Engineer: The target is the MD-2-related lipid-recognition domain-containing protein from Drosophilinae, possibly just one domain of it.

Target sequence: MKRVLTIFLLLLLLEHYQSGAVIFKMTNAVCESYNKSWVEFNVCRLRAVSRNKVSFNVDAMLHHPVHNVFVKAQLMKRANGYKPWLYKVNFDGCQFIRRRNSALIRIVWELFKEFSTINHTCPYVGLQRVKDFYLRSEKLPTPIPTGDYLLLIDWVFNKKPQAATNVYFTFVEDL

Starting minibinder: MRIDRRFLRRFKRKLLEILRAGDKESAELFKELYEIYKEQVDYYGDDEDAREIREQLKLFRELYPEFKDLID

In silico complex, binder last:
């Protein structure tokens, strides 16, 4: 009886701990160049590290200096297909790096900055890397409902969209 | 695109937490997120949740006058 009660209490604690955990992991990633004379992706890969941790690696070659880049991002949420959800931004990336002129974008940038070469003022040229990046939920500014998401990111430079990095992820709330 | 009302209530709660932190970085973040929330609130019209946010903004401006210009 005491051993059964002890195991039951441990299972209840584990269940409470499990229901208290946030799942926040990438499930797919698609990198596409629209102009290989300017940008090429040599690596765009997810790898499972553990059940709830996925690492992301990108190698992108910039063949010419990029002095100005606009970033267009739209968060999509899965319903019947992926539909636009409330977050949409369009910003000057070079200005942001210099002036840090958005608290929201700064929070997102701080999530991946330490894993990436995106850590200095423009221009950008040569090998750009994201290495062993994984999602961490503790600094998210707002709650995100449980669901499947797609973050569409378009990189606009040299007068037109040049590349896309589209990241799928799953979020499960701790309720 | 809109969000459901259950999520909107949780979003509102987070905005109030950010506002109550009271430092400059929190005020800037609140301003950006408030615009997103306001668009959703306008979809629902004169919602009680929207009125509560406006009341909390009045209190914030009284307690932290150095941030008035960020939320107007």
């Amino acid at each position: 009886m005491k051993r059964v009660l002890t195991i039951f209490l441990l299972l209840l604690l584990l269940e409470h701990y499990q229901s208290g955990a946030v799942i926040f992991k990438m499930t797919n990633a698609v990198c596409e160049s629209y102009n290989k004379s300017w940008v090429e992706f040599n690596v765009c890969r997810l790898r499972a590290v553990s059940r709830n941790k996925v690492s992301f690696n990108v190698d992108a070659m910039l063949h010419h200096p990029v002095h100005n880049v606009f970033v267009k991002a739209q968060l999509m949420k899965r319903a019947n297909g992926y539909k636009p959800w409330l977050y949409k931004v369009n910003f000057d990336g070079c200005q942001f790096i210099r002036r840090r002129n958005s608290a929201l974008i700064r929070i997102v940038w701080e999530l991946f900055k330490e894993f990436s070469t995106i850590n200095h003022t423009c221009p950008y040229v040569g090998l750009q890397r994201v290495k062993d990046f994984y999602l961490r939920s503790e600094k998210l500014p707002t709650p995100i409902p449980t669901g499947d998401y797609l973050l569409l990111i378009d990189w606009v430079f040299n007068k037109k969209p040049q590349a896309a990095t589209n990241v799928y992820f799953t979020f499960v709330e701790d309720l | 695109m809109r969000i459901d009302r259950r999520f909107l209530r949780r979003f509102k709660r987070k905005l109030l937490e950010i506002l109550r932190a009271g430092d400059k970085e929190s005020a800037e973040l609140f301003k950006e997120l408030y615009e997103i929330y306001k668009e959703q609130v306008d979809y629902y019209g004169d919602d009680e949740d929207a009125r509560e946010i406006r009341e909390q903004l009045k209190l914030f401006r009284e307690l932290y006058p150095e941030f008035k210009d960020l939320i107007d």

Analyst: Every structure and binding effect we discuss is a computational prediction, not a measurement.

Engineer: Does the binder mutant with E28Q and L29A lose or gain affinity relative to the start?

Analyst: It gains predicted affinity and becomes the baseline. The starting design has no reliable pose, whereas now Q28, in the binder's second helix, rests against target A103, and A29 against A103 and L104. A small alanine may let the helices approach more closely, but the two mutations can't be credited separately.

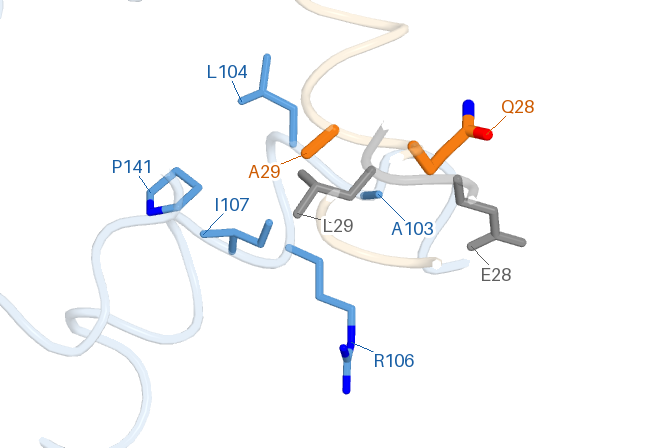
E28Q and L29A near target A103 and L104, with old side chains gray, new ones orange and target residues blue. Only one of the repeated predictions is pictured each time, with dashes for its possible hydrogen bonds; some don't hold up in repeat predictions, and the text doesn't count them.

Engineer: Tell me whether E32L affects how the binder binds the target.

Analyst: It seems to: predicted binding weakens sharply. E32, also in the second helix, hydrogen-bonds to target S102 and the backbone of A103 and L104. Leucine's side chain can't accept hydrogen bonds, which probably explains why no convincing pose remains. E32 stays.

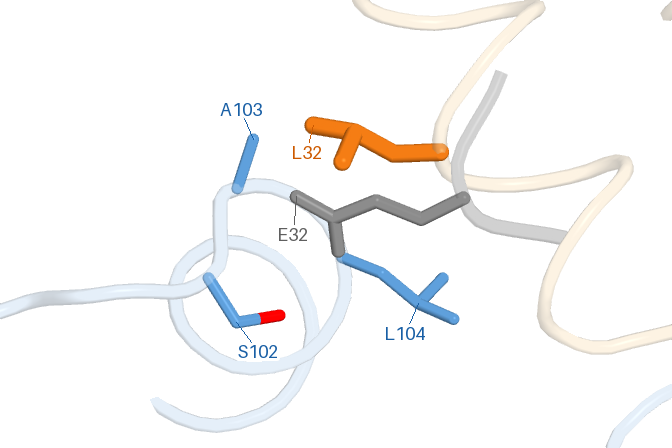
E32L laid onto the earlier pose, beside target S102, A103 and L104.

Engineer: If the binder carried F7L and Y44W, would binding get stronger?

Analyst: No, modelled binding stays about the same, so neither is kept. In the first helix, F7 lies against target P143, I144 and P145; L7 keeps the prolines but exchanges I144 for W85. In the second helix, Y44 touches target P84 and hydrogen-bonds to the W85 backbone, while W44 finds no stable contact. The pose also shifts, obscuring each mutation's effect.

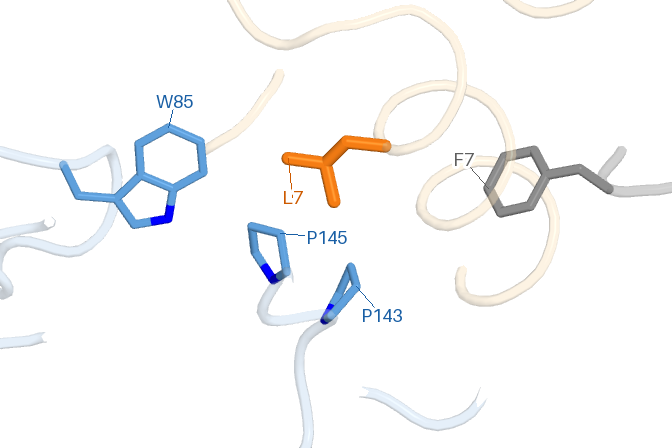
F7L near target W85, P143 and P145, with the old binder laid onto the new pose.

Engineer: Does F7Y lose or gain affinity against the baseline?

Analyst: It gains predicted affinity and is carried forward. Tyrosine preserves the ring's packing along the target's P143 to P145 loop and adds a hydrogen bond to the P143 backbone. Its hydroxyl plausibly satisfies an exposed backbone group at no cost in packing.

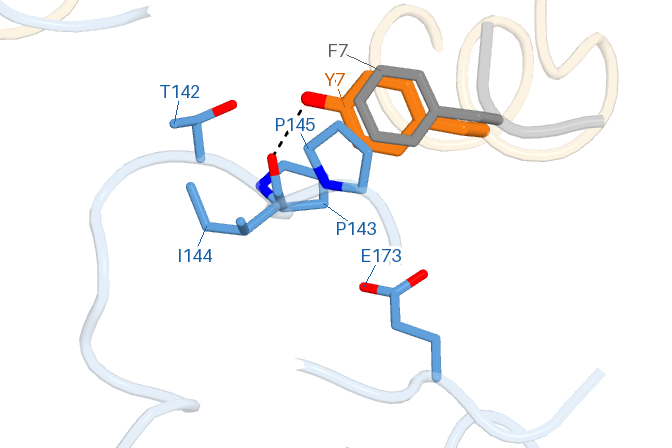
F7Y beside target P143, I144 and P145.

Engineer: Do K14R and D49N together affect binding?

Analyst: They seem to: predicted binding improves, and both join the baseline. R14, in the first helix, retains lysine's contact with target P143 and adds a hydrogen bond to the P141 backbone. In the third helix, D49 only grazes target A79, K83 and W85, whereas N49 hydrogen-bonds to the K77 and K83 backbone and lies against K77 and W85. Either mutation could supply the gain.

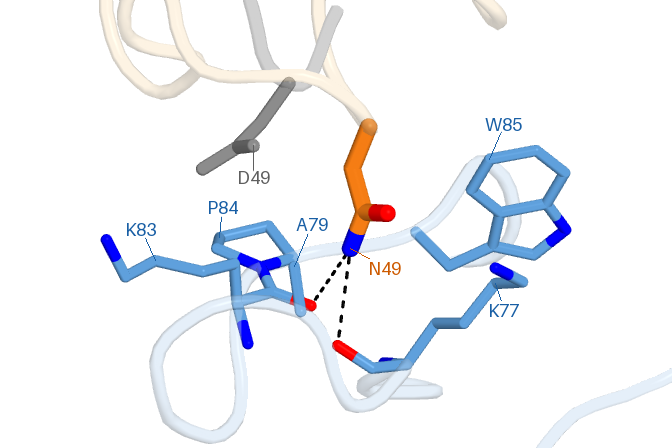
D49N among target K77, A79, K83, P84 and W85.

Engineer: Would L57I make binding stronger?

Analyst: No, it is expected to stay about the same, and L57 remains. Both side chains reach from the third helix to target L86, so this hydrophobic contact appears to tolerate different branching.

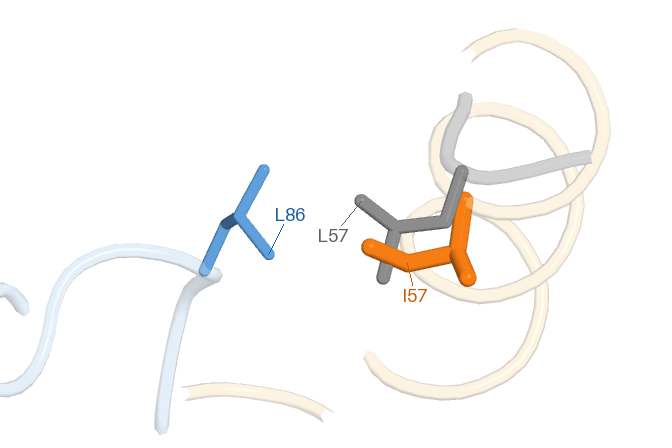
L57I next to target L86.

Engineer: Does the mutant with Y7S and D47E lose or gain affinity?

Analyst: It loses a great deal of predicted affinity and is dropped. Serine touches only target P145, giving up tyrosine's hydrogen bond and its packing on P143 and I144. D47, in a binder loop, rests on target K83, while E47 has no lasting partner. Losing the ring is a plausible cause, but both mutations remove contacts.

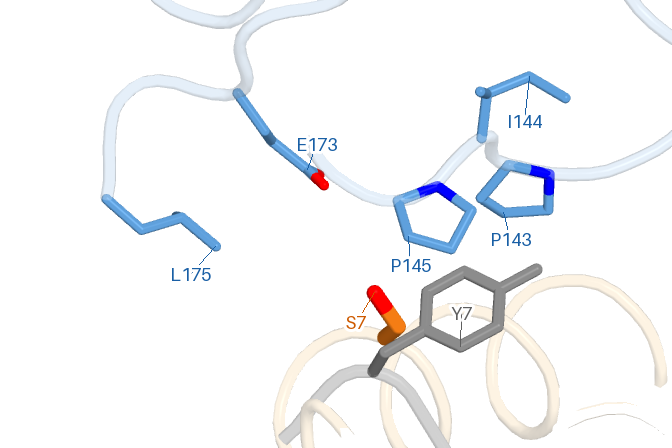
Y7S near target P143, I144 and P145.

Engineer: Tell me whether E32A affects binding.

Analyst: It seems to: computed binding weakens greatly, so E32 stays. Alanine just brushes target L104, with no hydrogen bonds to S102 or the nearby backbone, and binder Q28 and A29 lose contacts with that helix too. Since small and large nonpolar replacements both fare badly, the missing carboxylate is a likelier cause than crowding.

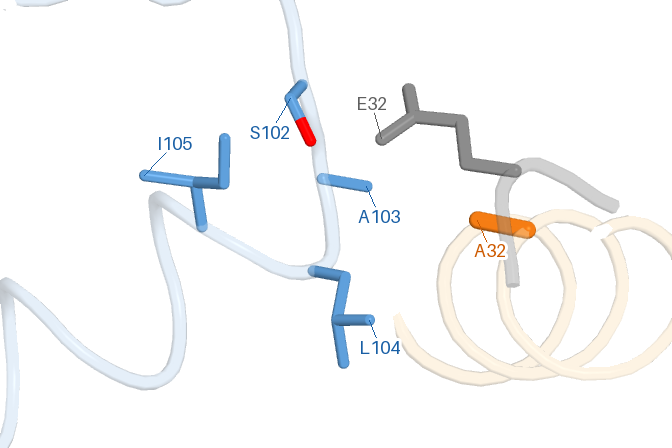
E32A beside target S102, A103 and L104.

Engineer: If the binder carried both Y7S and E32L, would it bind more strongly?

Analyst: No, it is predicted to bind far more weakly, and the baseline stands. The ring on the target's proline-rich loop and the hydrogen bonds around S102 are both removed, and no dependable pose emerges. E32L alone already abolished the pose, so this says little about serine.

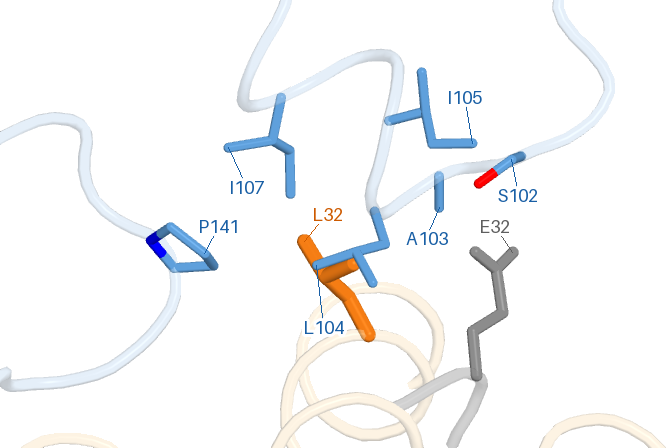
E32L laid onto the earlier pose, near target S102, A103, L104 and I107.

Engineer: Does the mutant with E32W and I53V lose or gain affinity?

Analyst: It loses heavily in predicted affinity and is discarded. No credible pose forms. Tryptophan can't reproduce glutamate's hydrogen-bond acceptors, and valine shortens a third-helix side chain that packs against target W85 and L86. The earlier results at position 32 make E32W the likelier cause, leaving valine's effect unknown.

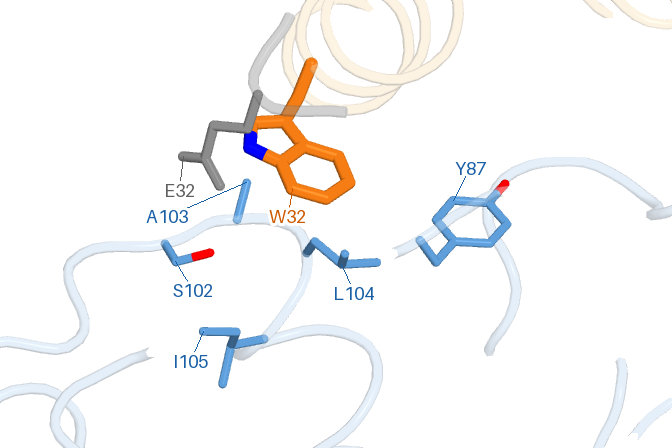
E32W near target Y87, S102, A103 and L104.

Engineer: Do Y7T and L57M affect binding?

Analyst: They seem to: modelled binding weakens sharply, and neither is kept. Threonine, like serine, reaches only target P145, and methionine doesn't maintain leucine's contact with L86. Binder N49 also loses its hydrogen bonds to the target backbone. This fits a need for bulk at position 7, though L57M may share the blame.

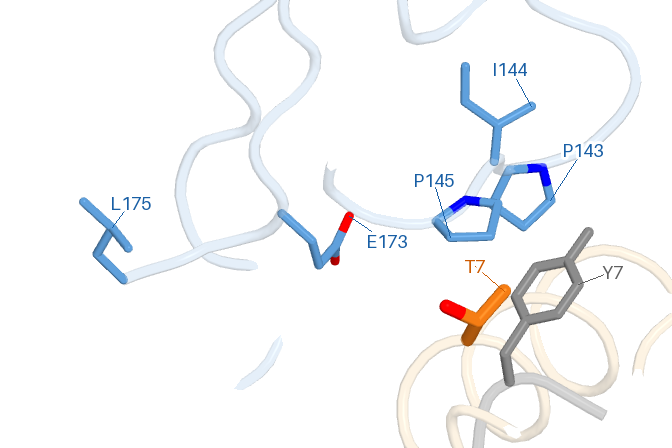
Y7T near target P143, I144 and P145.

Engineer: If the binder carried E52Q, would binding get stronger?

Analyst: Yes, it is predicted to get stronger, and Q52 enters the baseline. This third-helix residue lies against target W85 both before and after, so the contacts don't explain the gain. A neutral amide may simply be easier than a charge to place beside a tryptophan.

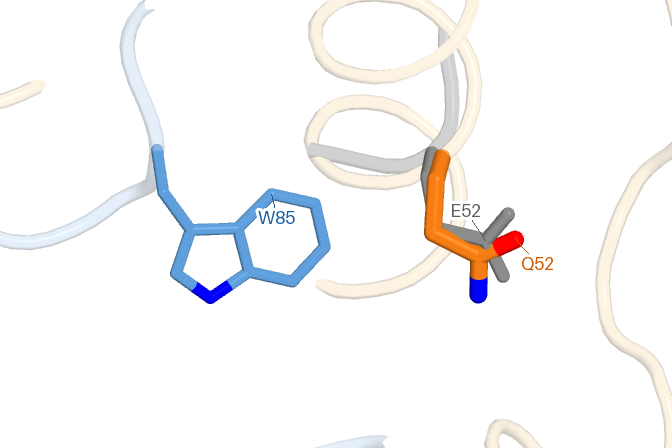
E52Q beside target W85.

Engineer: Does the mutant with N49D and D72S lose or gain affinity?

Analyst: It loses much of its predicted affinity, so the baseline holds. N49 hydrogen-bonds to the backbone of target K77, K83 and P84. Aspartate trades those bonds for a salt bridge with K77, and binder Y43 loses its hydrogen bond to target Q74. Position 72, at the binder's tail, has no persistent contact either way, which points toward N49D without isolating it.

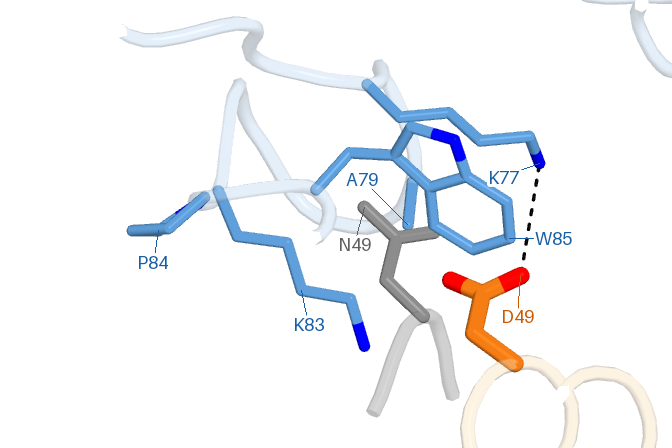
N49D among target K77, K83, P84 and W85.

Engineer: Tell me whether Q40Y affects binding.

Analyst: It seems to: predicted binding weakens, and Q40 stays. From the second helix, glutamine rests on target K88, while tyrosine lies against W85 and L86 instead. Binder L33 loses target L86, and Y43 loses Q74, suggesting that the bulky ring gains its contacts at its neighbours' expense.

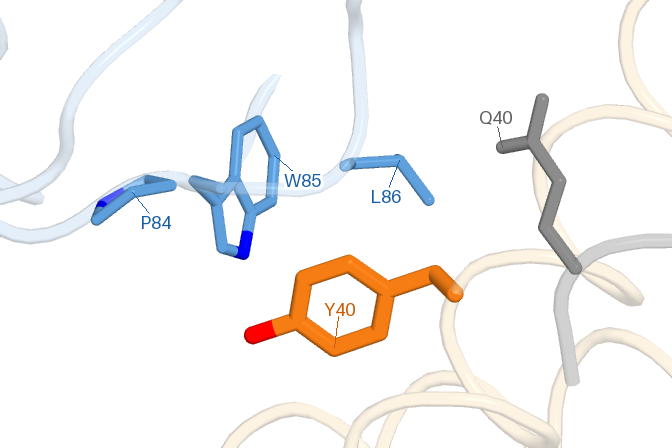
Q40Y near target P84, W85 and L86, with the old binder laid onto the new pose.

Engineer: Would the binder bind more strongly with L16Q?

Analyst: No, computed binding stays about the same, and L16 is retained. Neither side chain at this first-helix position consistently touches the target. Small additions elsewhere, such as a hydrogen bond from binder Q40 to the target's K88 backbone, bring no clear benefit.

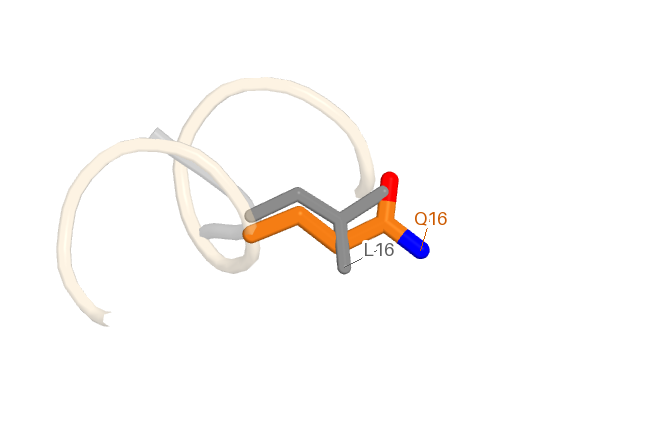
L16Q, with no target residue close enough to be drawn.

Engineer: Does N49D alone lose or gain affinity relative to the baseline?

Analyst: It loses a large amount of predicted affinity, so N49 stays. Aspartate now only skims target K77 and W85, and the backbone hydrogen bonds vanish again. D72S therefore isn't needed for the loss. Asparagine can probably donate hydrogen bonds to backbone carbonyls here, which a charged aspartate cannot do, however attractive the nearby lysines look.

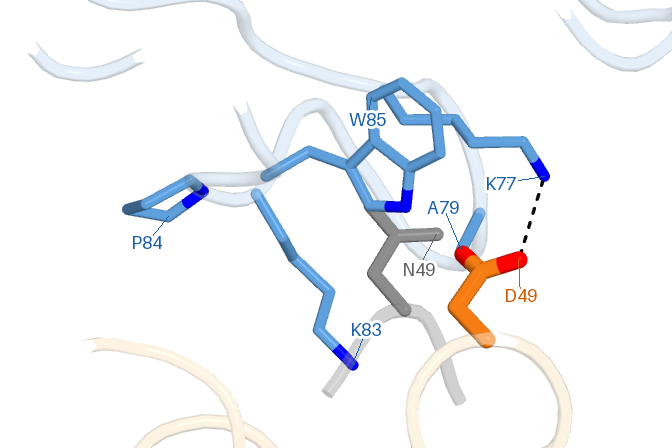
N49D beside target K77, K83, P84 and W85.

Engineer: Which design comes out best overall?

Analyst: The one carrying F7Y, K14R, E28Q, L29A, D49N and E52Q. It has a confidently modelled interface and is predicted to bind far better than the start.

Final sequence: MRIDRRYLRRFKRRLLEILRAGDKESAQAFKELYEIYKEQVDYYGDDENARQIREQLKLFRELYPEFKDLID

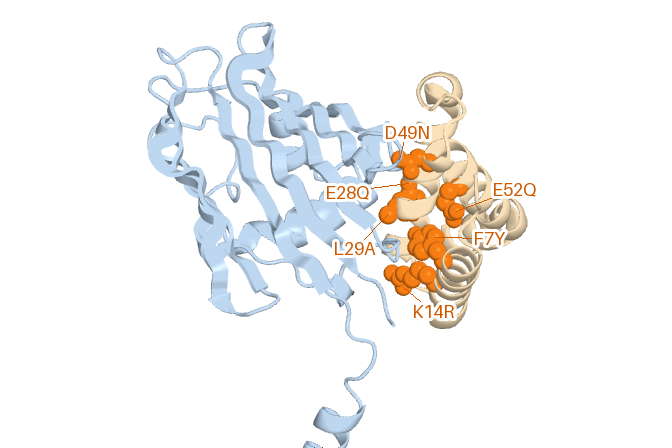
The whole final complex, with the target pale blue, the binder pale orange and side chains that differ from the start as orange spheres.

Engineer: So what does this target want from a binder?

Analyst: The predictions favor hydrogen bonds to its exposed backbone, supported by hydrophobic packing. The clearest cases are binder E32, at the start of the target helix around S102 to L104, and N49, against K77, K83 and P84. Along the target's P141 to P145 loop, they favor tyrosine at binder position 7. R14 sits there too, and Q28 and A29 meet the target helix, though those three were never tested singly.

Around target W85 and L86, the favored set is neutral Q52 with hydrophobic I53 and leucine or isoleucine at 57. Binder L33, Y43 and Y44 extend that surface, while R10 and E25 form salt bridges with target E173 and R106, though their individual worth is untested.

The predictions argue against nonpolar replacements at 32, aspartate at 49, tyrosine at 40 and, less certainly because other mutations came with them, small side chains at 7.